Edits to a nanobody against a Falsirhodobacter Lrp/AsnC regulator

A tyrosine flanked by aspartates, on a helix lying beside a β-strand, is the landmark of this binding site. It belongs to the target, an Lrp/AsnC family transcriptional regulator from Falsirhodobacter, and the binder is a nanobody. All the structures and binding outcomes here come from computation, and none has been measured.

Target sequence: MICVFVQFRCAPGKTYEVADAIYDREVVSELYSTSGEWDLMAKVYIPEGSDVGHWLSERLFDIPHIQRTLTTMTFKAF

Starting nanobody: DVQLQESGGGSVQAGGSLTLSCTASGLDVNKVRNGWYRQAPGKERELIATIYTRRFFIYKDSVQGRFIITRDNTGDNTKSTVTLQMNRLKPEDTAVYYCNTRDRTTKEDTWGQGTRVTVSS

Predicted structure:
């Protein structure tokens, strides 16, 4: 499993609907609201050898009202 | 039947803190989400915080960093206590605060009767 962090920018007023959908997909280990330019931050475990962009698109990015995403890869936990 | 009992409202000066509590019973704690809403005079009721699990919680921007939602469940998962710690209160936080449960399958909402919070300058 590899760990990535995904930040979401949601359409105005839609953050809670997006969060509900993310939770129901059962693919995210942690989800938090954030301040600033992003609305949500998710911690996601992905199978090794997967195409990360494709894996996330199939399971998360089809949720309505997501305007932008940023995926941050991790290399080593300290 | 889901039953909600709220407590903790009152009056406080700006910069102060209050803790709201909501005891929920008659539910399966694993099948609901909990939320706090507020309604200021002349405004629509707004969702300010939700919690699904200890690691899944969402705040409205205006309360982010000041309010903390937590949930403690009983060992048999039929009751929960949902807490909203409100810090650095401002006059614009003055409202009636409602706790809420939503069944995640049926999408049915249950509401508390509300508790008034007044923040004076």
């Amino acid at each position: 499993m590899i760990c990535v962090f995904v930040q979401f920018r949601c359409a105005p007023g839609k953050t809670y609907e997006v969060a509900d959908a993310i939770y129901d997909r059962e693919v995210v280990s942690e989800l938090y609201s954030t301040s600033g330019e992003w609305d949500l931050m998710a911690k996601v475990y992905i199978p090794e050898g997967s195409d990360v962009g494709h894996w996330l698109s199939e399971r998360l990015f089809d949720i309505p009202h997501i305007q932008r995403t940023l995926t941050t890869m991790t290399f080593k936990a300290f | 039947d889901v039953q909600l009992q709220e407590s903790g409202g009152g009056s406080v000066q700006a910069g102060g803190s209050l803790t709201l509590s909501c005891t929920a019973s008659g539910l399966d704690v694993n099948k609901v989400r909990n939320g706090w809403y507020r309604q200021a005079p002349g405004k629509e009721r707004e969702l300010i915080a939700t919690i699904y699990t200890r690691r899944f919680f969402i705040y409205k921007d205006s309360v982010q960093g000041r309010f903390i939602i937590t949930r403690d469940n009983t060992g048999d998962n039929t009751k929960s206590t949902v807490t909203l710690q409100m810090n650095r209160l401002k006059p614009e936080d003055t409202a009636v605060y409602y706790c809420n449960t939503r069944d995640r399958t049926t999408k049915e909402d249950t509401w508390g009767q509300g508790t008034r919070v007044t923040v004076s300058s």

Residues are numbered sequentially along each chain, not by an antibody scheme. The landmark is target Tyr23, and in the starting model the binder's Tyr52, Thr53, Phe56 and Arg104 gather around it. CDR2 runs alongside the target strand, hydrogen bonding through its backbone to target Leu31 and Ser33. Binder Leu47, Thr50 and Ile58 rest against target Tyr16, while CDR3 forms salt bridges to target Asp24. Each mutant is built on and compared with the template, meaning the best design so far.

1. R33G/F56V/Y59Q ranks far lower than the starting template. Binder Phe56 lies against target Tyr23, Val28, Glu30 and Leu31, Tyr59 bonds through its backbone to target Ser33, and Arg33 just grazes target Asp20. The mutant cannot be placed reliably on the target. Valine may be too short to span helix and strand as the ring does, but any of the three edits could contribute.

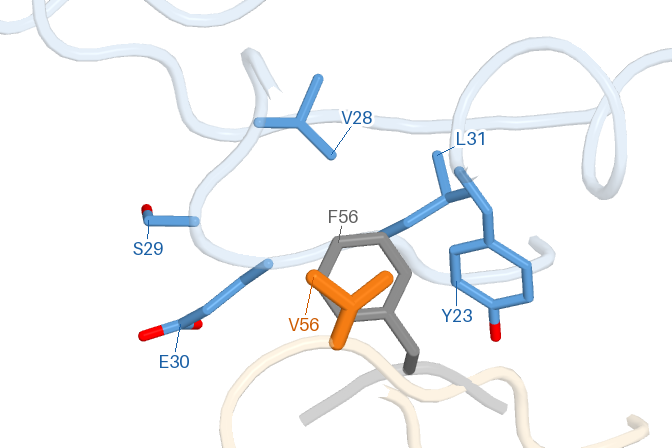
F56V near target Tyr23, Val28, Glu30 and Leu31, with the old side chain in gray, the new one in orange and target residues in blue. Dashes in these pictures mark polar contacts in a single prediction; only those that persist from model to model count as bonds in the text.

2. Y52G/F56L is a much poorer predicted binder, with no dependable binding geometry. In the template, Tyr52 hydrogen bonds to target Asp20 and leans on both it and Tyr23. Glycine removes that side chain altogether, and leucine at binder position 56 stays hydrophobic but gives up the flat aromatic face. Both edits take a ring away from target Tyr23, and their costs cannot be separated.

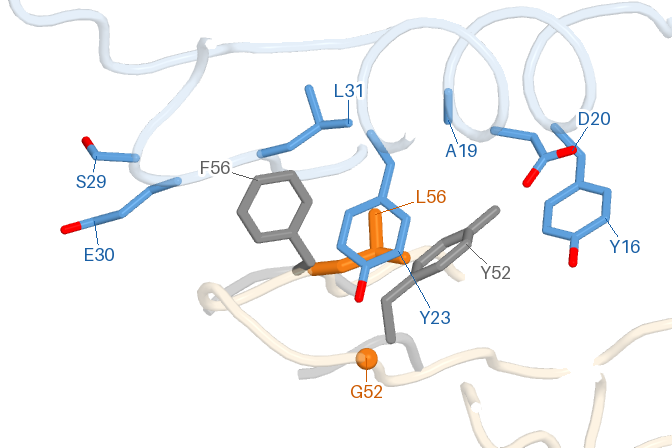
F56L and Y52G, with target residues including Asp20, Tyr23 and Leu31.

3. With Y52N/R55E/F56H, predicted affinity is far lower, and no convincing complex emerges. The binder's rings at 52 and 56 give way to smaller, more polar groups. Its Arg55, which forms a salt bridge with target Glu30, becomes an acid. Charge repulsion and lost packing are both plausible causes.

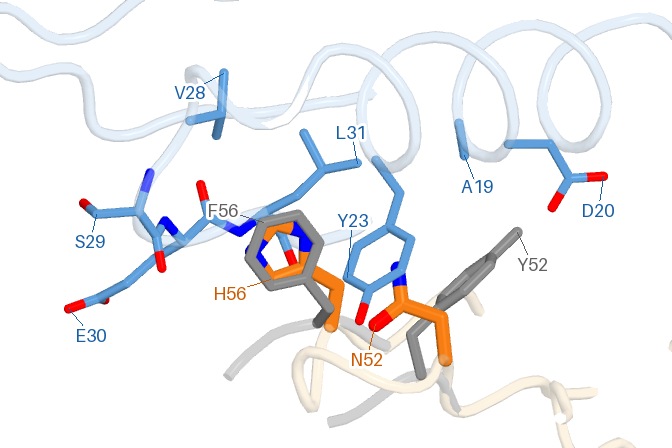
F56H and Y52N, overlaid on the template's pose, near target Asp20, Tyr23, Val28 and Leu31.

4. F57L is predicted to boost binding greatly, and it becomes the template. Binder Phe57 contacts target Tyr32 and pairs backbone to backbone with target Leu31. Leucine keeps both interactions and extends the pairing to target Ser33, although the binder's Ile58 stops touching that serine. A side-chain edit has thus changed main-chain bonding, perhaps because the less bulky leucine lets the strands settle together.

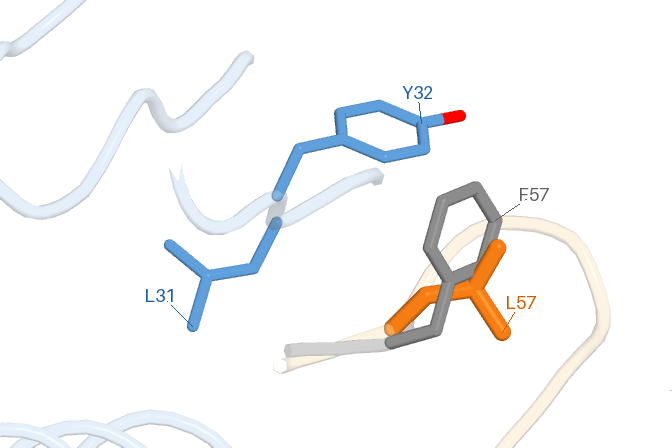
F57L beside target Leu31 and Tyr32.

5. R55Y leaves predicted affinity about where it was and is not kept. In this template, Arg55 lies along target Glu30 without a salt bridge, and its backbone bonds to that of target Leu31. Tyrosine does the same, while binder Phe56 picks up contact with Glu30. Positive charge therefore seems dispensable at this position.

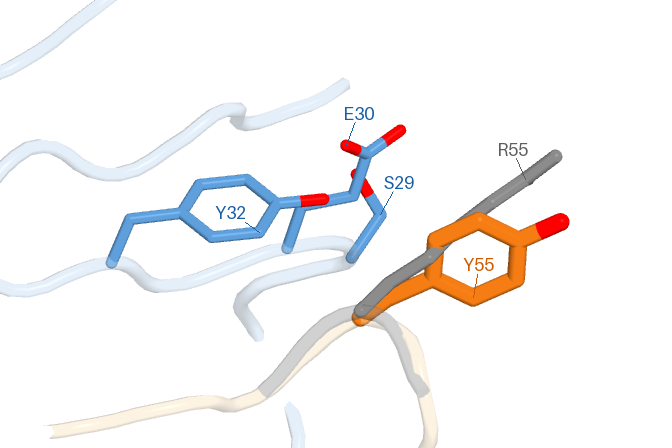
R55Y with target Ser29, Glu30 and Tyr32.

6. For N30Y/L57T, the modelled interface deteriorates sharply, and the nanobody's placement becomes uncertain. Binder Asn30, in CDR1, has no persistent contact with the target, whereas Leu57 sits in the paired strand against target Tyr32. Threonine offers that ring less hydrophobic surface, but this pair of edits cannot tell us which one does the damage.

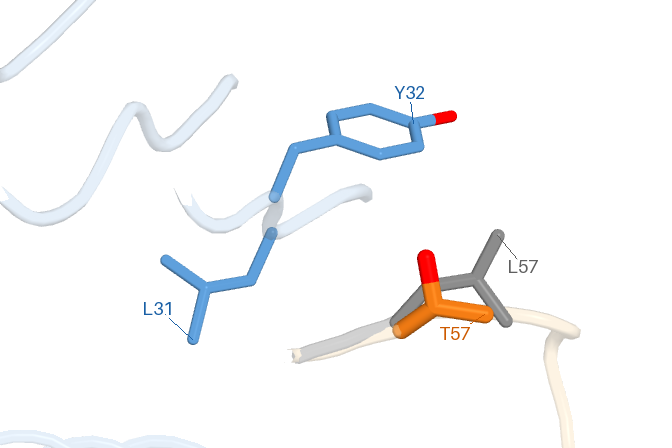
L57T, superimposed on the template's pose, next to target Leu31 and Tyr32.

7. R55L/L57W/R104W ranks much lower and yields no trustworthy pose. The template's Arg104 rests on target Tyr23 and forms salt bridges with target Asp24 and Glu26, which tryptophan cannot do. Tryptophan at binder position 57 may also crowd the strand pairing, and R55L removes another positive charge beside an acidic surface. The blame cannot be divided among them.

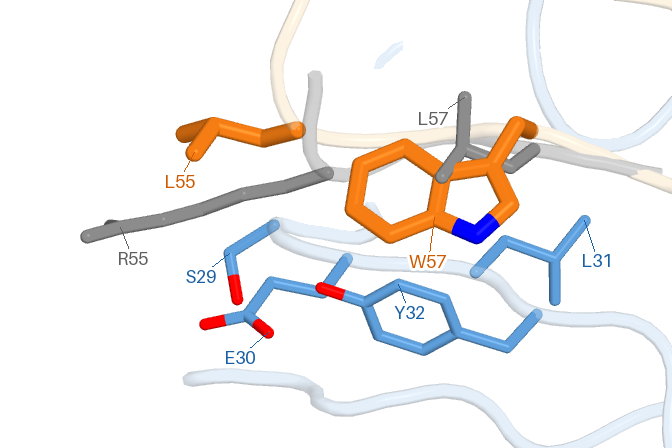
R55L and L57W, laid onto the template's pose, along target Ser29, Glu30, Leu31 and Tyr32.

8. V29A ranks about level with the template, which stays as it is. Neither valine nor alanine at this CDR1 position makes lasting contact with the target, consistent with the lack of effect.

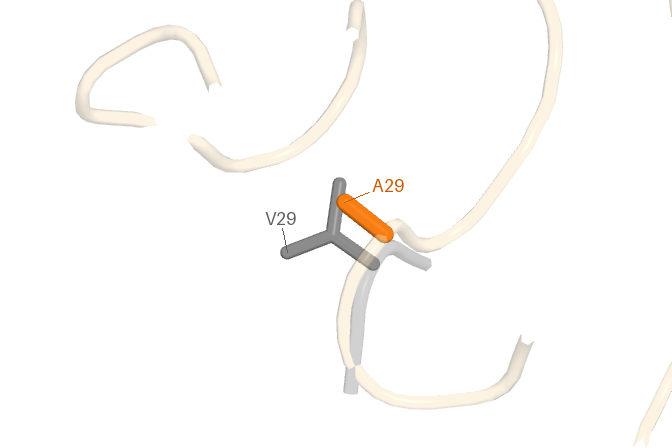
V29A, with no target residue near enough to draw.

9. K31R/T50F/D109M is a better predicted binder, and all three edits are carried forward. Binder Thr50 only brushes target Tyr16, whereas Phe50 packs against it. The binder also gains a hydrogen bond from its Leu47 backbone to that tyrosine, and its Ile58 regains contact with target Ser33. Binder positions 31 and 109 have no steady partner on the target before or after. Aromatic packing on Tyr16 is the most visible explanation, though T50F is not tested alone.

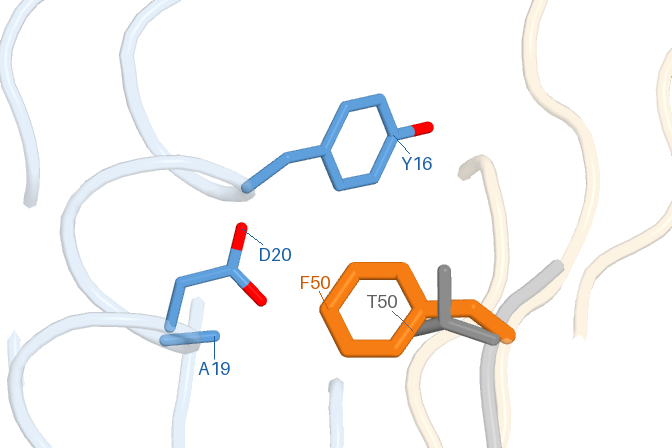
T50F near target Tyr16, Ala19 and Asp20.

10. R33Y/F56H/Y59L is predicted to diminish binding severely, leaving no reliable complex to inspect. By now binder Arg33 forms a salt bridge with target Asp20, and tyrosine lacks the charge for it. Histidine puts a polar ring where Phe56 meets target Tyr23, Val28 and Leu31. Either change could be costly. Binder Tyr59 bonds to target Ser33 through its backbone, which leucine could in principle do too, but that does not clear Y59L.

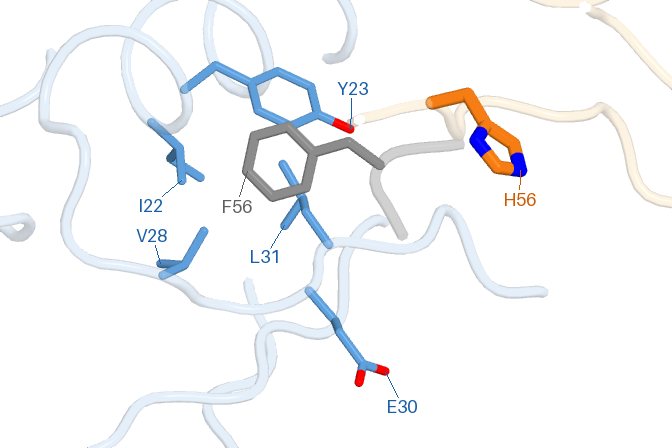
F56H among target Ile22, Tyr23, Val28, Glu30 and Leu31.

11. Predicted affinity for V29A/I58V is higher, making this the new template. Binder Ile58 touches target Tyr16, Ala19, Leu31, Tyr32 and Ser33. Valine, one carbon smaller, retains only Tyr16 and Ser33. Binder position 29 still has no steady contact, and V29A alone was neutral on an earlier template, so I58V is the likelier cause. Lost contacts do not explain a gain, though a smaller β-branched residue might let its neighbours seat better.

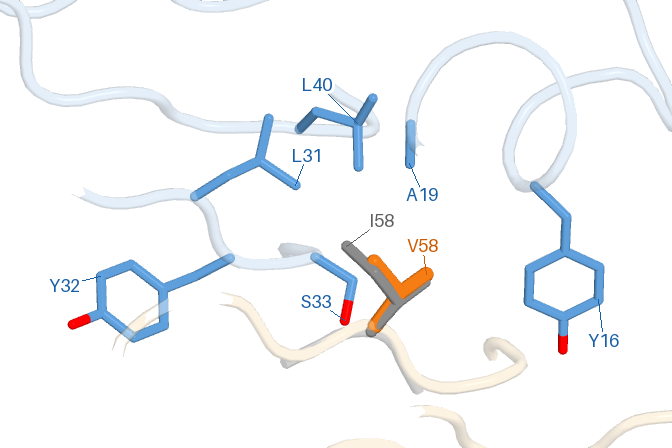
I58V with target Tyr16, Ala19, Leu31, Tyr32, Ser33 and Leu40.

12. N30Y on its own ranks far lower. Neither the asparagine nor the tyrosine engages the target consistently, so the contacts offer no explanation. Asparagine often stabilizes turns, and the edit may disturb the shape of CDR1 or nearby loops, but that is conjecture.

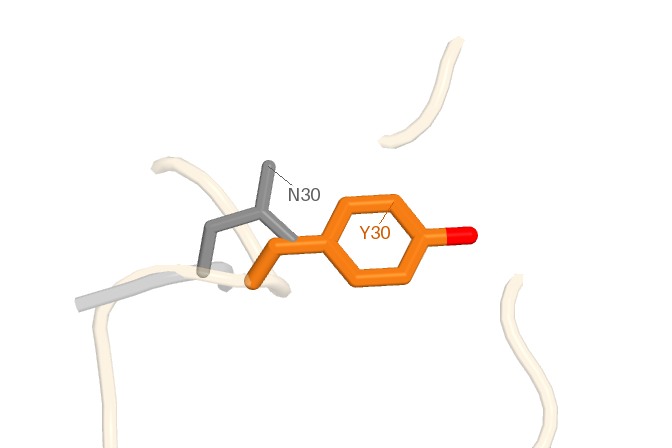
N30Y, with no target residue within drawing range.

13. N30Y/L57T, now made on the current template, is a much poorer predicted binder. Binder Thr57 preserves the backbone bonds to target Leu31 and Ser33 but loses leucine's contact with target Tyr32, and binder Tyr30 again has no regular partner. Since N30Y alone produces a large drop, the cost of threonine remains unknown.

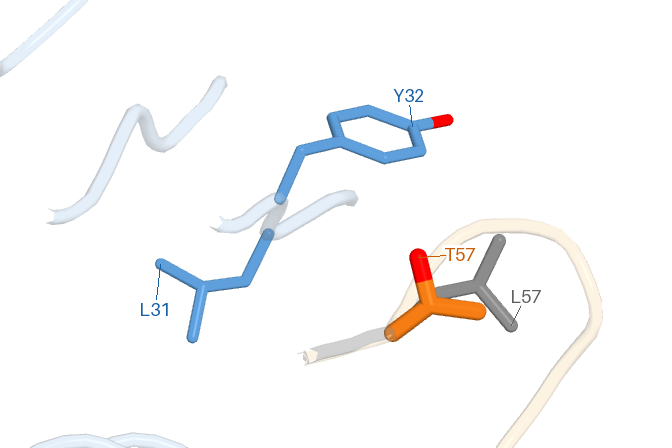
L57T beside target Leu31 and Tyr32.

14. N30Y/L57T/D103N has far lower predicted affinity than the template. Once more the binder's Thr57 holds the strand pairing without packing against target Tyr32. Position 103 in CDR3 makes no sustained target contact as either aspartate or asparagine, and removing its charge does not rescue the other two edits.

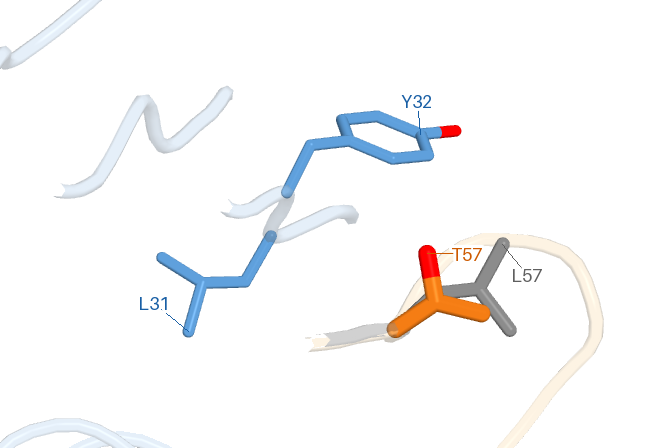
The L57T edit of this mutant, with target Leu31 and Tyr32.

15. With F56D/K107Y, the modelled interface deteriorates so far that no credible pose remains. The template's Phe56 nestles among target Ala19, Ile22, Tyr23, Val28 and Leu31, a hydrophobic patch where burying a carboxylate should be expensive. K107Y also removes the binder's salt bridge to target Asp24, so both edits probably work against the local chemistry.

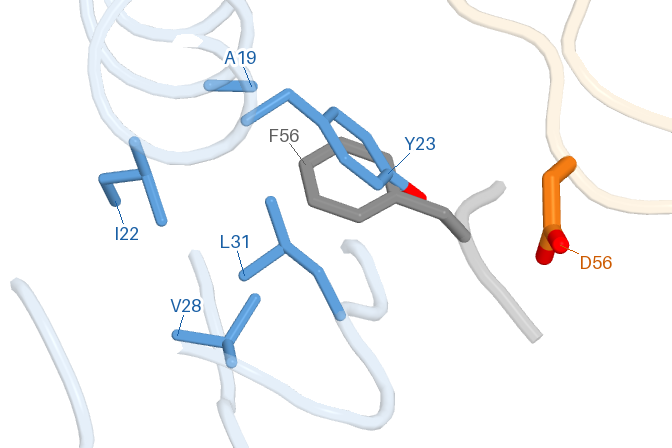
F56D amid target Ala19, Ile22, Tyr23, Val28 and Leu31.

16. F56A/L57E is predicted to diminish binding greatly, and the model finds no secure arrangement. Alanine would leave most of the patch under binder Phe56 uncovered. Glutamate would replace leucine's nonpolar contact with target Tyr32 by a charge right beside the paired backbones. Either could account for the loss.

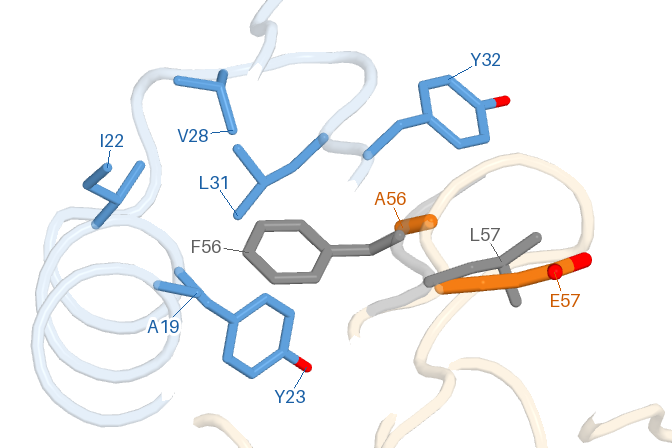
F56A and L57E, with target residues including Tyr23, Val28, Leu31 and Tyr32.

17. Y52E/F56V/Y59T ranks far lower, again without a well-defined complex. Glutamate brings a negative charge to where binder Tyr52 hydrogen bonds to target Asp20, and valine shortens the side chain in the hydrophobic patch. Threonine need not break the backbone bond from binder position 59 to target Ser33, but the individual effects are unresolved.

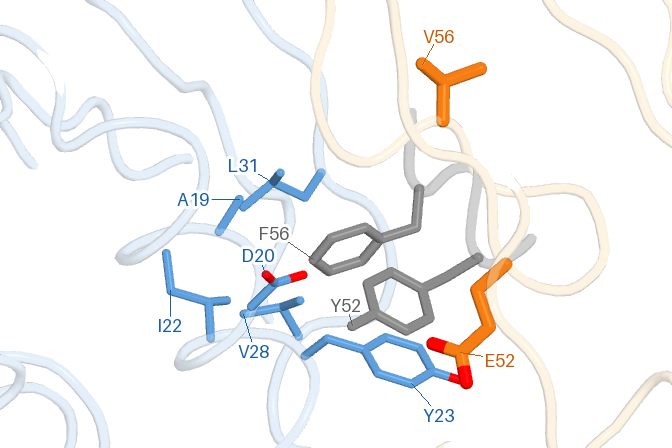
F56V and Y52E, overlaid on the template's pose, near target Asp20, Ile22, Tyr23 and Leu31.

The best design overall is mutant 11, which carries V29A/K31R/T50F/F57L/I58V/D109M relative to the start. It ranks far higher than the starting nanobody, and its interface is predicted with confidence.

Final nanobody: DVQLQESGGGSVQAGGSLTLSCTASGLDANRVRNGWYRQAPGKERELIAFIYTRRFLVYKDSVQGRFIITRDNTGDNTKSTVTLQMNRLKPEDTAVYYCNTRDRTTKEMTWGQGTRVTVSS

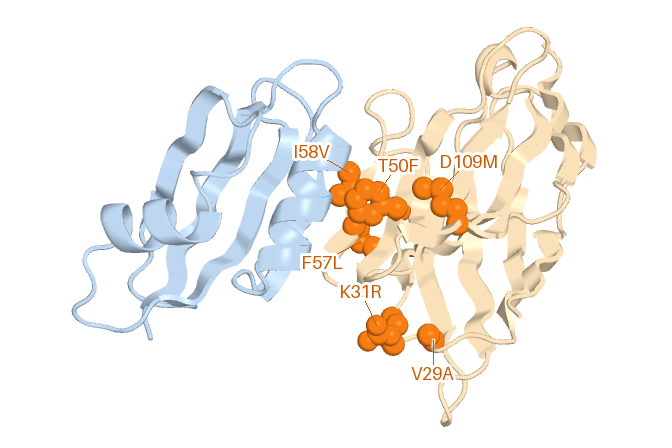
The whole final complex, with the target in pale blue, the binder in pale orange and side chains that differ from the start as orange spheres.

Against this target, the predictions favor a CDR2 that pairs its backbone with target Leu31 and Ser33 and carries modest aliphatic side chains along that stretch. Leucine at binder position 57, against target Tyr32, is much preferred to phenylalanine, and valine appears preferable to isoleucine at 58. Binder position 55 accepts arginine or tyrosine, while framework Gln64 adds hydrogen bonding to target Ser33.

Facing the helix, the favored design is aromatic: Phe56 sits in the hydrophobic patch beside target Tyr23, Tyr52 reaches target Asp20 and Tyr23, and Phe50 meets target Tyr16. Basic residues surround these rings, with binder Arg33 and Arg102 pairing with target Asp20, Lys107 with target Asp24, and Arg104 with target Glu26.

The predictions argue against smaller or more polar residues at binder positions 52 and 56, and against removing the positive charges at 33, 104 and 107, although all of that evidence comes from combined edits. They also disfavor tyrosine in place of the binder's Asn30, an edit that lowers predicted affinity sharply by itself, even though the position has no steady contact with the target.